A helical minibinder against a restriction-modification specificity protein

The starting design was a 66-residue minibinder with three helices. It laid its first and third helices against a mostly helical surface of its target, a type I restriction modification DNA specificity domain-containing protein from Bacteroidales.

Target sequence: MSEIELPFEIPSSWSLARLNAVCQLTDGLKATGKQCLLDAKYLRGKSSGTIVEQGKLVYKGDNIVLVDGENSGEVFIVPQDGYMGSTFKQLWISSSMYEPYILAFIQFYKETLRNSKKGAAIPHLNKELFYGLIIGIPPFQEQKRIVQKIELSAQLLK

Starting binder sequence: EDFLLKAVTEMLIYSEAYDPDVLVRFLVKRANVDEEDEEAMERIRKLAERIMKAFEELEEEEEEEQ

The two are predicted to dock like this:
């Protein structure tokens, strides 16, 4: 079976790709020195920061994905420089894409990713499923318009 | 209500051409509404029209902001 089943007809002006063509989960670079630990509790505002002496350095504005635990697939935007927690991978996004479009796409699949977790005792993200998701790639300006409409819809449906 | 946003989002990320009738189908499917329930269907049609009008207004604003 070489074809991917899609929920709707894809516009002829769009190209199709698997998510791994425009995104990668990376480990980040190890560094030493005092930095705040950016674990899930801290990023959700549920703990005060802890300073640690080494880790995988990430910078404000980077995207990281929770790959272990019940909420695997959740994306966070790094709010400050620091060391990402061990349950995260860094999310690289191709510069050819509008970053919020990719984030909205992943958010749309959040439940699917949660329900497909691997591992009975300690669930983790199903990377094969994640990388294999089919994403439509409209022109860059249309990606921006799509994000704006998603945001407007969220406000209207409150 | 999360189902409603997911329906709109699904339409937006996979379809270029959409109109109120298409959006109604997505909303009915995701909300699991009985199509024989005319009051529920009317509420969905009005919601779809409101959403599509908001999209049209957003596009008009973009064209004027240069």
């Amino acid at each position: 079976m070489s074809e991917i089943e899609l929920p709707f007809e894809i516009p002829s002006s769009w190209s199709l790709a698997r998510l791994n063509a425009v995104c990668q989960l990376t480990d980040g670079l190890k560094a030493t020195g005092k930095q705040c630990l950016l674990d899930a509790k801290y990023l959700r505002g549920k703990s005060s920061g802890t300073i640690v002496e080494q880790g995988k350095l990430v910078y404000k504005g980077d995207n990281i994905v929770l790959v272990d635990g019940e909420n695997s697939g959740e994306v966070f935007i790094v709010p400050q420089d620091g060391y990402m927690g061990s349950t995260f991978k860094q999310l690289w996004i191709s510069s050819s894409m509008y970053e919020p479009y990719i984030l909205a796409f992943i958010q749309f699949y959040k439940e699917t990713l949660r329900n497909s977790k691997k591992g009975a005792a300690i669930p983790h993200l199903n990377k094969e499923l994640f990388y294999g998701l089919i994403i439509g790639i409209p022109p860059f300006q249309e990606q921006k318009r799509i994000v704006q409409k998603i945001e407007l819809s969220a406000q209207l449906l409150k | 209500e999360d189902f409603l946003l997911k329906a709109v989002t699904e339409m937006l990320i996979y379809s270029e051409a959409y109109d109120p009738d298409v959006l109604v189908r997505f909303l009915v499917k995701r909300a699991n509404v009985d199509e024989e329930d005319e009051e529920a269907m009317e509420r969905i049609r009005k919601l779809a029209e409101r959403i599509m009008k908001a999209f049209e207004e957003l596009e008009e604003e973009e064209e004027e902001e240069q």

All structures here were predicted, and every verdict on binding was computed from them rather than measured.

Along the binder's first helix, Leu4, Leu5, Val8 and Leu12 met the target between Lys149 and Leu157, while Lys6, Thr9, Glu10 and Ile13 gathered around target Phe108. The third helix followed the target from Leu157 back to Arg145, with binder Glu59 and Glu62 forming salt bridges to Lys149 and Arg145. Each round applied several substitutions to the current lead, initially this design.

Round 1 paired Ile13Leu with Leu47Glu and was computed to be roughly neutral. In the first helix, Leu13 kept isoleucine's packing against target Phe105 and Phe108 and added Tyr101. In the third, Glu47 largely let go of target Leu157, but binder Ile51 picked up that contact, perhaps offsetting the loss. The starting design remained the current lead.

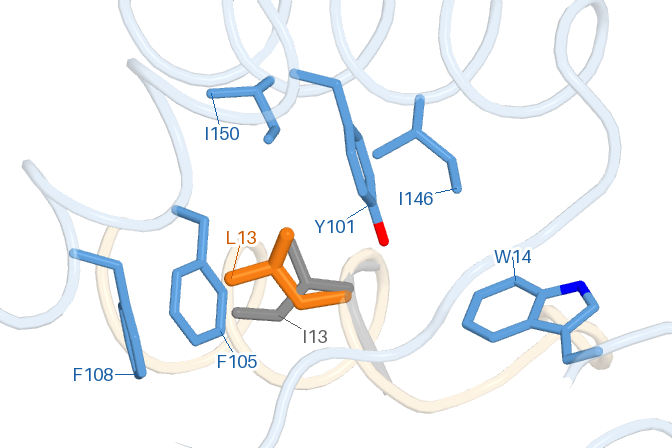
Ile13Leu, with the old side chain in gray, the new one in orange and target residues, including Tyr101, Phe105 and Phe108, in blue. The close-ups each come from a single predicted structure, whose polar contacts are dashed; the text follows the consensus of the predictions, so the two can differ.

In round 2, Glu1Leu and Val8Thr were computed to be unfavorable. Leu1 only grazed target Leu157, where the glutamate had made no lasting contact. Thr8 sat against target Ser153 just as valine had, so the contacts offered little explanation, though a hydroxyl group may have been costly to bury there.

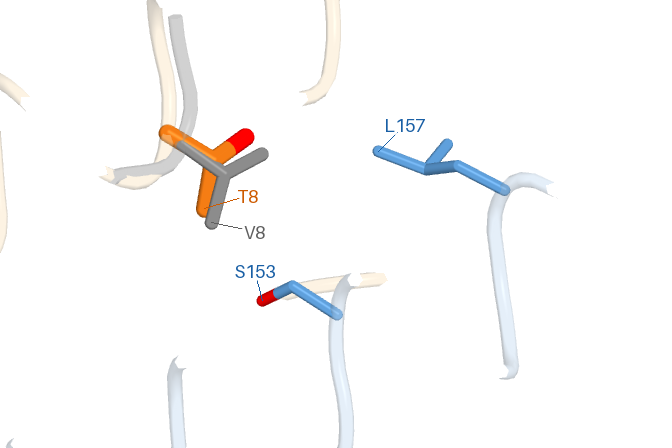
Val8Thr beside target Ser153 and Leu157.

Round 3 combined Lys6Ile, Tyr18Phe, Phe26Tyr and Arg30Glu, a set computed to be strongly unfavorable. Ile6 kept target Phe108 and added Glu111, but Phe18, lacking tyrosine's hydroxyl, lost the binder loop's hydrogen bond to target Lys149. In the second helix, Tyr26 gave up packing on target Phe8, and Glu30 lost a faint contact with Phe108. Binder Val8 also left target Ser153, so the damage may have been spread widely.

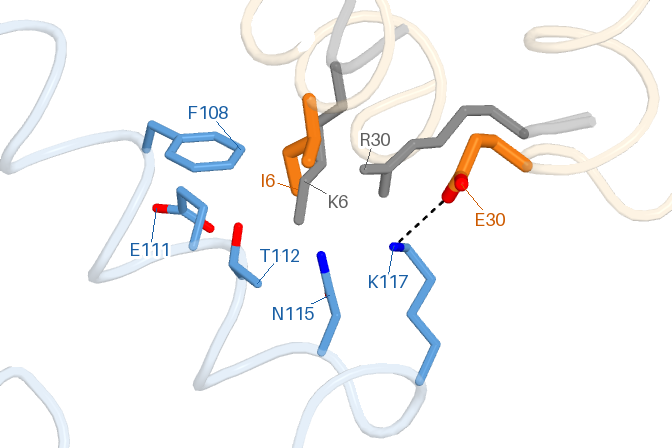
Lys6Ile and Arg30Glu with target Phe108, Glu111 and their neighbors.

Tyr14Trp, Glu16Pro, Arg30Lys and Phe55Met made up round 4, and the computed effect was strongly unfavorable. The variant could not be placed reliably, leaving no new contacts to read. Binder Tyr14 had hydrogen-bonded to target Tyr109 and the Ile134 backbone, and binder Phe55 had covered target Lys149 and Leu152. A bulkier ring, a loop stiffened by proline or the missing phenylalanine could each have disturbed the fit.

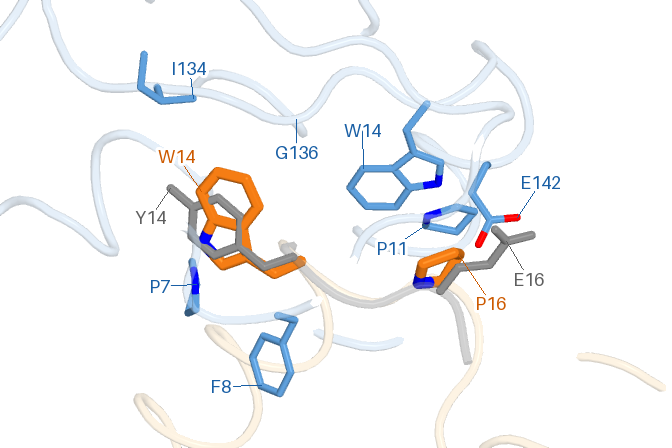
Tyr14Trp and Glu16Pro with target Pro7, Phe8, Pro11 and Ile134.

Round 5 brought Leu4Ile, Leu5Ser, Ile13Val and Glu59Asp, which were computed to be highly unfavorable. Again no dependable pose emerged. Binder Leu5 had rested on target Ser153, Ala154 and Leu157, and binder Ile13 on target Phe105 and Phe108. Shrinking both plausibly stripped too much nonpolar surface from the first helix.

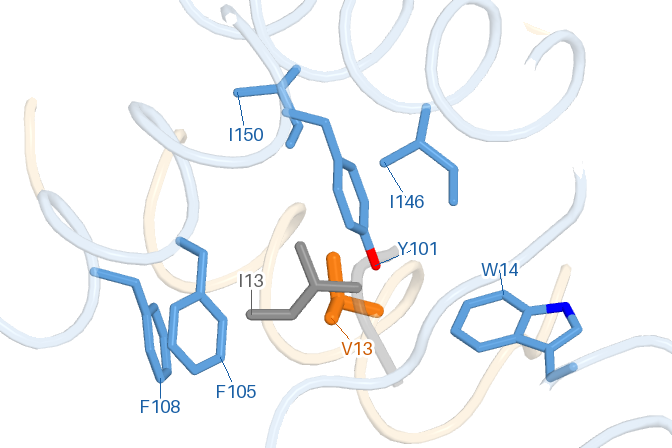
Ile13Val among target Tyr101, Phe105, Phe108 and Ile150.

For round 6, the substitutions were Glu10Tyr, Glu16Val, Ala54Leu and Glu62Gln, together computed to be strongly unfavorable. The original residues had touched target Phe108, Pro11, Leu152 and Arg145, respectively. The variant's position was too uncertain to interpret, so crowding by the larger side chains and loss of negative charge remained only guesses.

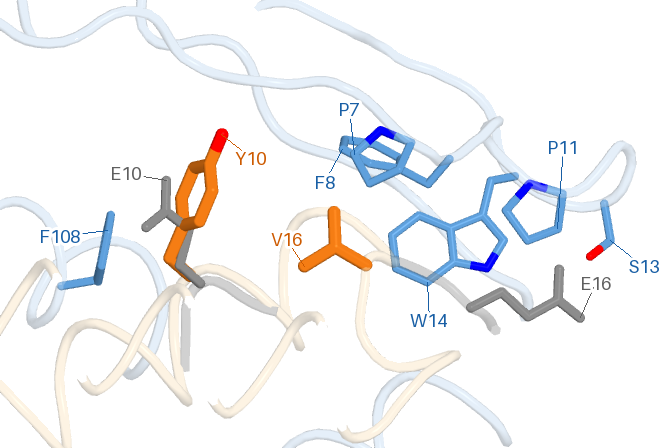
Glu10Tyr and Glu16Val with target Pro11, Trp14 and Phe108.

Round 7, with Leu12Ile, Tyr14Ile and Phe26Asn, was computed to be unfavorable. The binder shifted, and its Ile12 met target Ile146 instead of Lys149 and Ile150. Binder Ile14 packed among target Phe105, Phe108 and Tyr109 without tyrosine's hydrogen bonds, while Asn26 lost target Phe8. Binder Leu5, Thr9 and Ile13 each lost an original partner too, suggesting that the first helix had settled into a poorer fit.

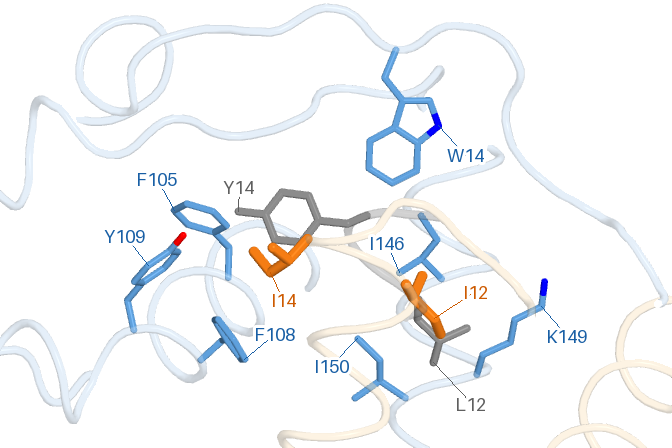
Tyr14Ile and Leu12Ile with target Phe108, Tyr109, Ile146 and Lys149.

In round 8, Ser15Gln, Ile51Tyr and Glu62Asp were computed to be strongly unfavorable. Where serine had only skimmed the surface, binder Gln15 packed on target Phe8 and hydrogen-bonded to the backbone of target Glu9. Tyr51 likewise pressed more closely on target Ser153 and Leu156. However, binder Leu47 lost target Leu157, and the shorter Asp62 lost the salt bridge to Arg145. This mix of gains and losses did not clearly account for so large a decline.

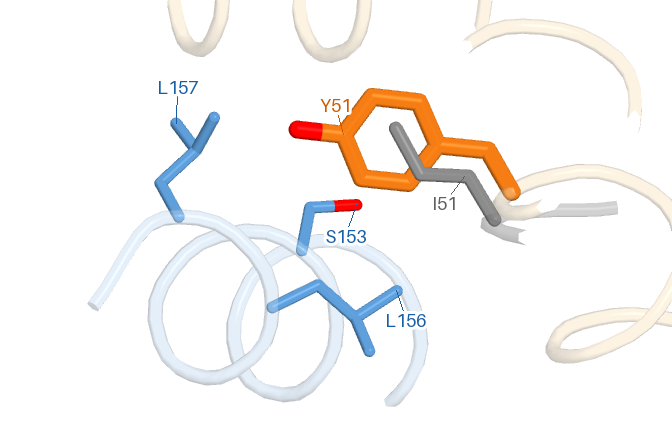
Ile51Tyr beside target Ser153, Leu156 and Leu157.

Round 9 joined Tyr14Phe with Ser15Gly, and the pair was computed to be favorable. Binder Phe14 gave up the hydrogen bonds to target Tyr109 and Ile134 and packed against the ring of Phe108. Gly15, like serine, only brushed target Glu9, Pro11 and Trp14. Nearby, binder Tyr18 gained a hydrogen bond to target Glu142, and binder Glu16 left target Pro11. Glycine may have eased the turn out of the first helix, although the two effects could not be separated. Both substitutions entered the current lead.

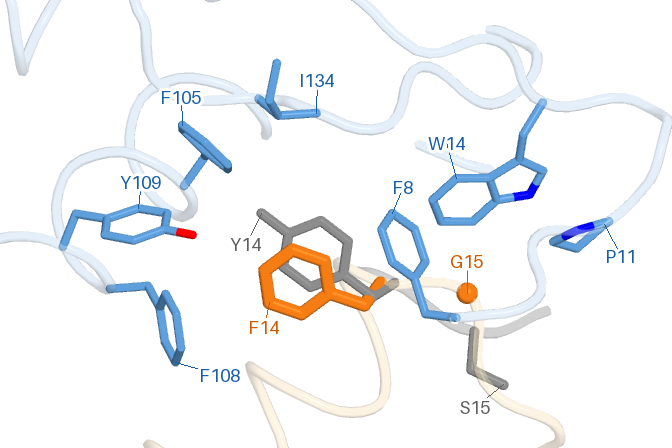
Tyr14Phe and Ser15Gly with target Pro11, Trp14, Phe108 and Tyr109.

Ile13Leu, Arg30His, Arg50Gly and Glu59Ile followed in round 10 and were computed to be unfavorable. Leu13 widened its packing from target Phe108 to include Tyr101 and Phe105, but His30 lost Phe108 and Gly50 lost a light touch on Leu156. Ile59 still lay against target Lys149 without being able to pair with its charge. That missing salt bridge, or a flexible glycine within the third helix, may have outweighed the added packing.

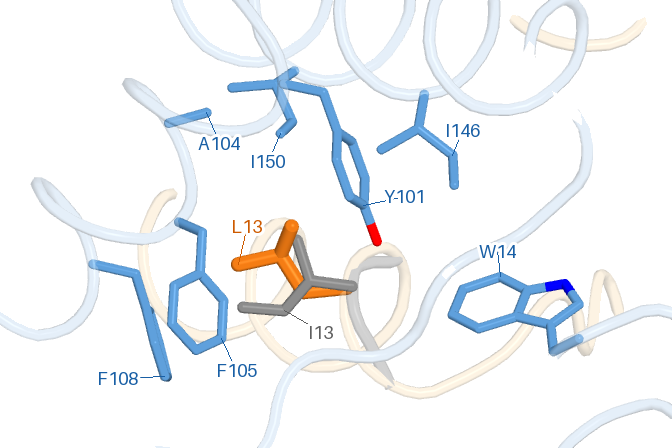
Ile13Leu among target Tyr101, Ala104, Phe105 and Phe108.

Round 11 introduced Lys6Glu, Glu10Arg and Ile51Val, with an unfavorable computed result. Arg10 stayed on target Phe108, but Glu6 scarcely reached it, perhaps because glutamate offers a ring less hydrocarbon than lysine does. Val51 moved closer to target Leu157, while binder Leu5 lost that residue and binder Val8 lost Ser153. The start of the first helix appeared to have loosened.

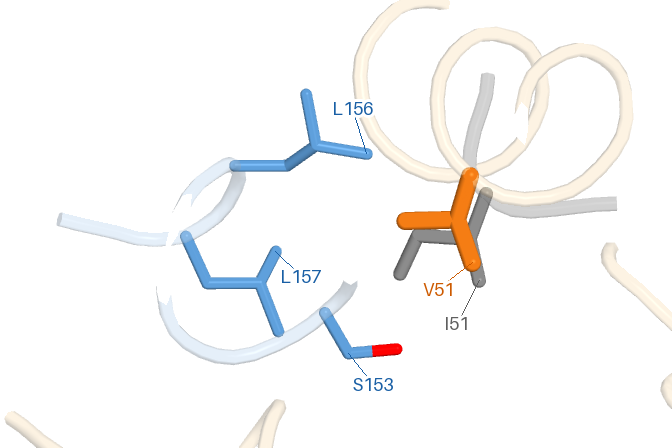
Ile51Val beside target Ser153, Leu156 and Leu157.

In round 12, Ile13His and Tyr18Glu were computed to be highly unfavorable. His13 traded target Phe108 for packing on Tyr101, Ala104 and Phe105, with hydrogen bonds to the backbone there, and binder Phe14 also moved off Phe108. Glu18 lost tyrosine's hydrogen bond to target Glu142 and found no stable partner. A polar ring may have suited the aromatic patch poorly, and Glu142 may have repelled the new carboxylate.

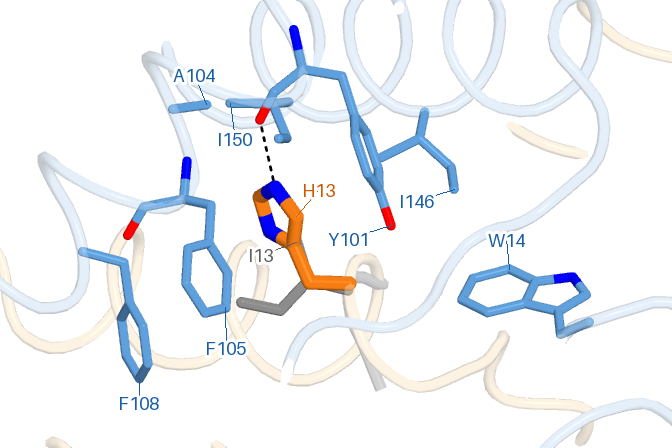
Ile13His among target Tyr101, Ala104, Phe105 and Phe108.

Round 13 consisted of Glu1Asp, Lys6Ser and Gly15Ala and was computed to be unfavorable. Asp1 only grazed target Leu157, and the short Ser6 lost most of lysine's contact with Phe108. Ala15 packed on target Pro11 and Trp14 more closely than glycine had, while binder Tyr18 lost its bond to target Glu142. Thinner cover on Phe108 or a less flexible loop could have been responsible.

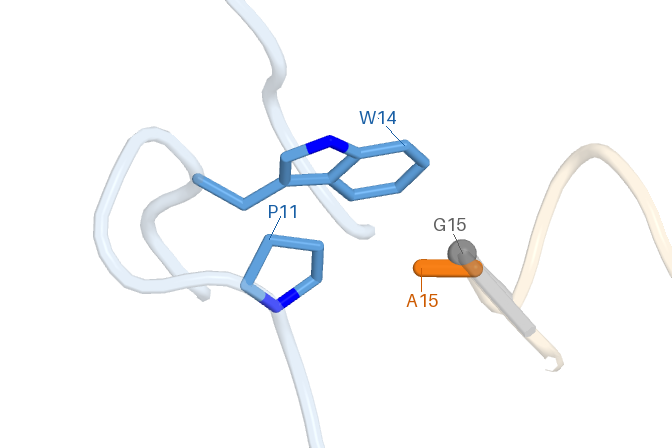
Gly15Ala beside target Pro11 and Trp14.

Glu1Asn, Lys29Arg and Leu58Phe came in round 14 and were computed to be favorable. In the third helix, Leu58 had packed only on target Gln148, whereas Phe58 spread across Arg145, Gln148 and Lys149, whose long side chains offer carbon surface to a flat ring. Asn1 made just a glancing contact with target Leu157, and Arg29 stayed clear of the target, as lysine had. Binder Tyr18 switched its hydrogen bond from target Glu142 to Lys149. The new ring was a plausible contributor, though never tested alone, and all three substitutions were carried forward.

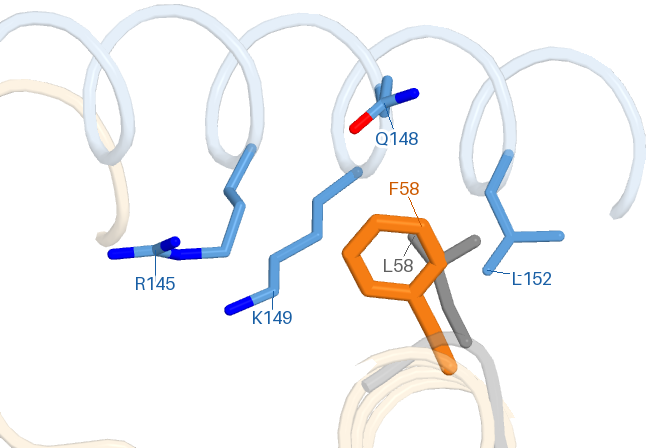
Leu58Phe with target Arg145, Gln148, Lys149 and Leu152.

Round 15 applied Leu5Ala, Leu12Met and Ile13Leu, a combination computed to be strongly unfavorable. Met12 preserved the contacts with target Lys149 and Ile150, and Leu13 again added Tyr101 and Phe105. Ala5, however, lost target Ser153 and Ala154 and hardly reached Leu157. That gap was the most visible loss, and new packing nearby from binder Ile51 and Phe55 apparently did not compensate.

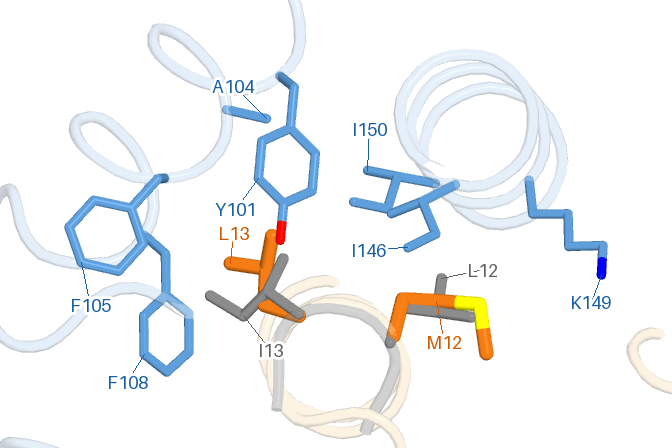
Ile13Leu and Leu12Met with target Phe105, Phe108, Lys149 and Ile150.

For round 16, the substitutions were Leu4Ala, Glu16Lys, Tyr18Gln and Glu59Asp, together computed to be favorable. Smaller residues kept the existing interactions: Ala4 packed on target Leu157, Gln18 hydrogen-bonded to Lys149, and Asp59 held the salt bridge to that same lysine. Lys16 stayed peripheral, brushing target Glu9 instead of target Phe8, where its positive charge may have helped. Binder Leu12 moved from target Ile150 to Ile146, and binder Arg50 gained a hydrogen bond to the target backbone at Leu156. No single cause stood out, and the variant became the current lead.

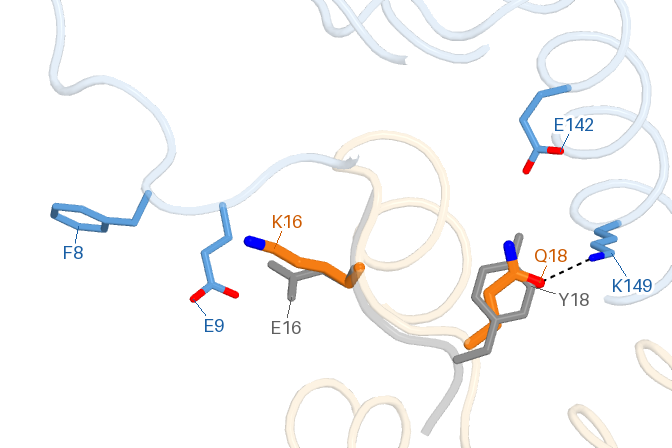
Tyr18Gln and Glu16Lys with target Phe8, Glu9, Glu142 and Lys149.

In round 17, Leu5Ile, Val8Glu, Glu10Arg and Leu12Met were computed to be strongly unfavorable. All lay on the contact face of the first helix, and no trustworthy pose resulted. Binder Val8 had been tucked against target Ser153, so burying a charge there was one possible cause, alongside altered packing at positions 5 and 12.

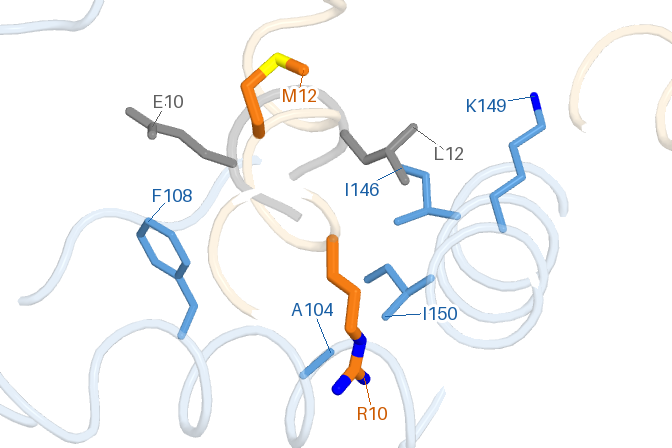
Leu12Met and Glu10Arg, laid onto the earlier design's pose, with target Phe108, Ile146 and Lys149.

Round 18 combined two reversals, Ala4Leu and Gln18Tyr, with Phe55Leu, and the computed effect was highly unfavorable. Leu4 and Tyr18 kept their partners, target Leu157 and Lys149. Leu55 retained Lys149 but lost Leu152, as did binder Ala54. Because both restored residues had served in earlier leads, uncovering target Leu152 seemed a likely factor, though the reversals may also have undone some of the previous gain.

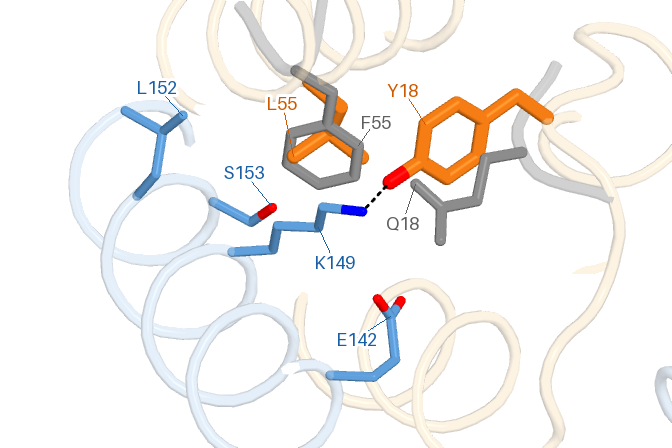
Phe55Leu and Gln18Tyr with target Glu142, Lys149, Leu152 and Ser153.

Round 19 paired Phe14Tyr with Glu62Leu and was computed to be about neutral. Tyr14 left target Phe108, packed on target Phe8 and Ile134, and recovered its hydrogen bonds to Tyr109 and the Ile134 backbone. Leu62 kept the packing on target Arg145 without the salt bridge. Either both changes mattered little or they cancelled, and the current lead stood.

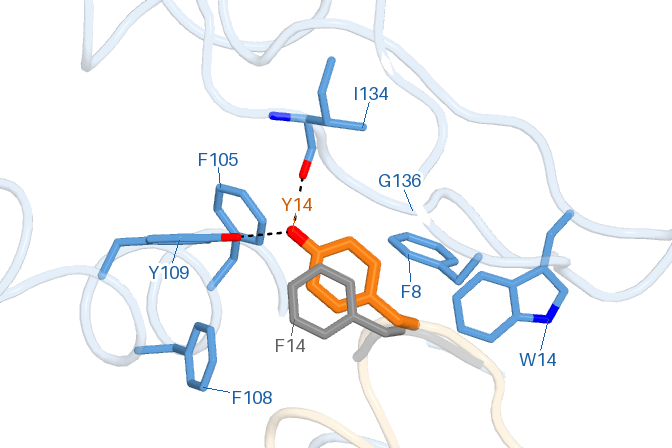
Phe14Tyr with target Phe8, Phe108, Tyr109 and Ile134.

The best design overall was the one from round 16, carrying Glu1Asn, Leu4Ala, Tyr14Phe, Ser15Gly, Glu16Lys, Tyr18Gln, Lys29Arg, Leu58Phe and Glu59Asp. It was computed to be far more favorable than the start, and its interface was predicted with confidence.

Final binder sequence: NDFALKAVTEMLIFGKAQDPDVLVRFLVRRANVDEEDEEAMERIRKLAERIMKAFEEFDEEEEEEQ

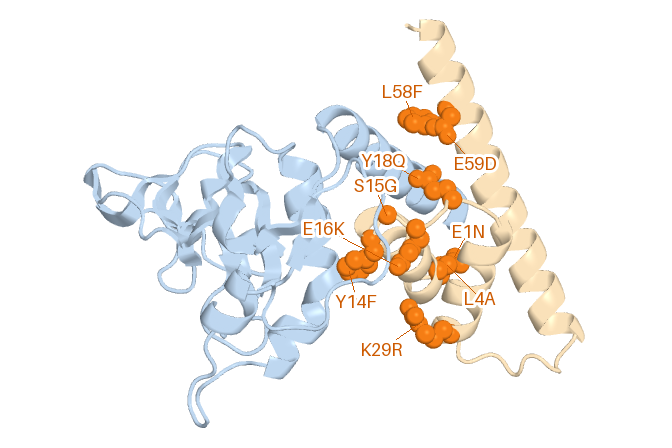
The final complex, with the target in pale blue, the binder in pale orange and the side chains that differ from the start as orange spheres.

Since substitutions always came in groups, preferences at single positions remained inferences. The predictions favored a largely nonpolar face on the first helix, with binder Leu5, Val8 and Leu12 along the target from Ile146 to Leu157, and Thr9 and Ile13 against Phe108. Leucine appeared tolerable at binder position 13, and either phenylalanine or tyrosine at 14, followed by glycine in the loop. Every variant that replaced binder Lys6, Glu10 or Arg30, all near target Phe108, fared worse.

On the third helix, the predictions favored phenylalanines at 55 and 58, covering the target from Arg145 to Leu152. Target Lys149 was best served by a neutral hydrogen-bonding partner at binder position 18 and an acidic residue at 59, whereas the salt bridge from 62 looked replaceable when packing on Arg145 survived. The predictions went against designs that shrank binder Leu5, put polar or charged groups at 8 or 13, or removed the ring at 55, and extra contacts elsewhere did not rescue them.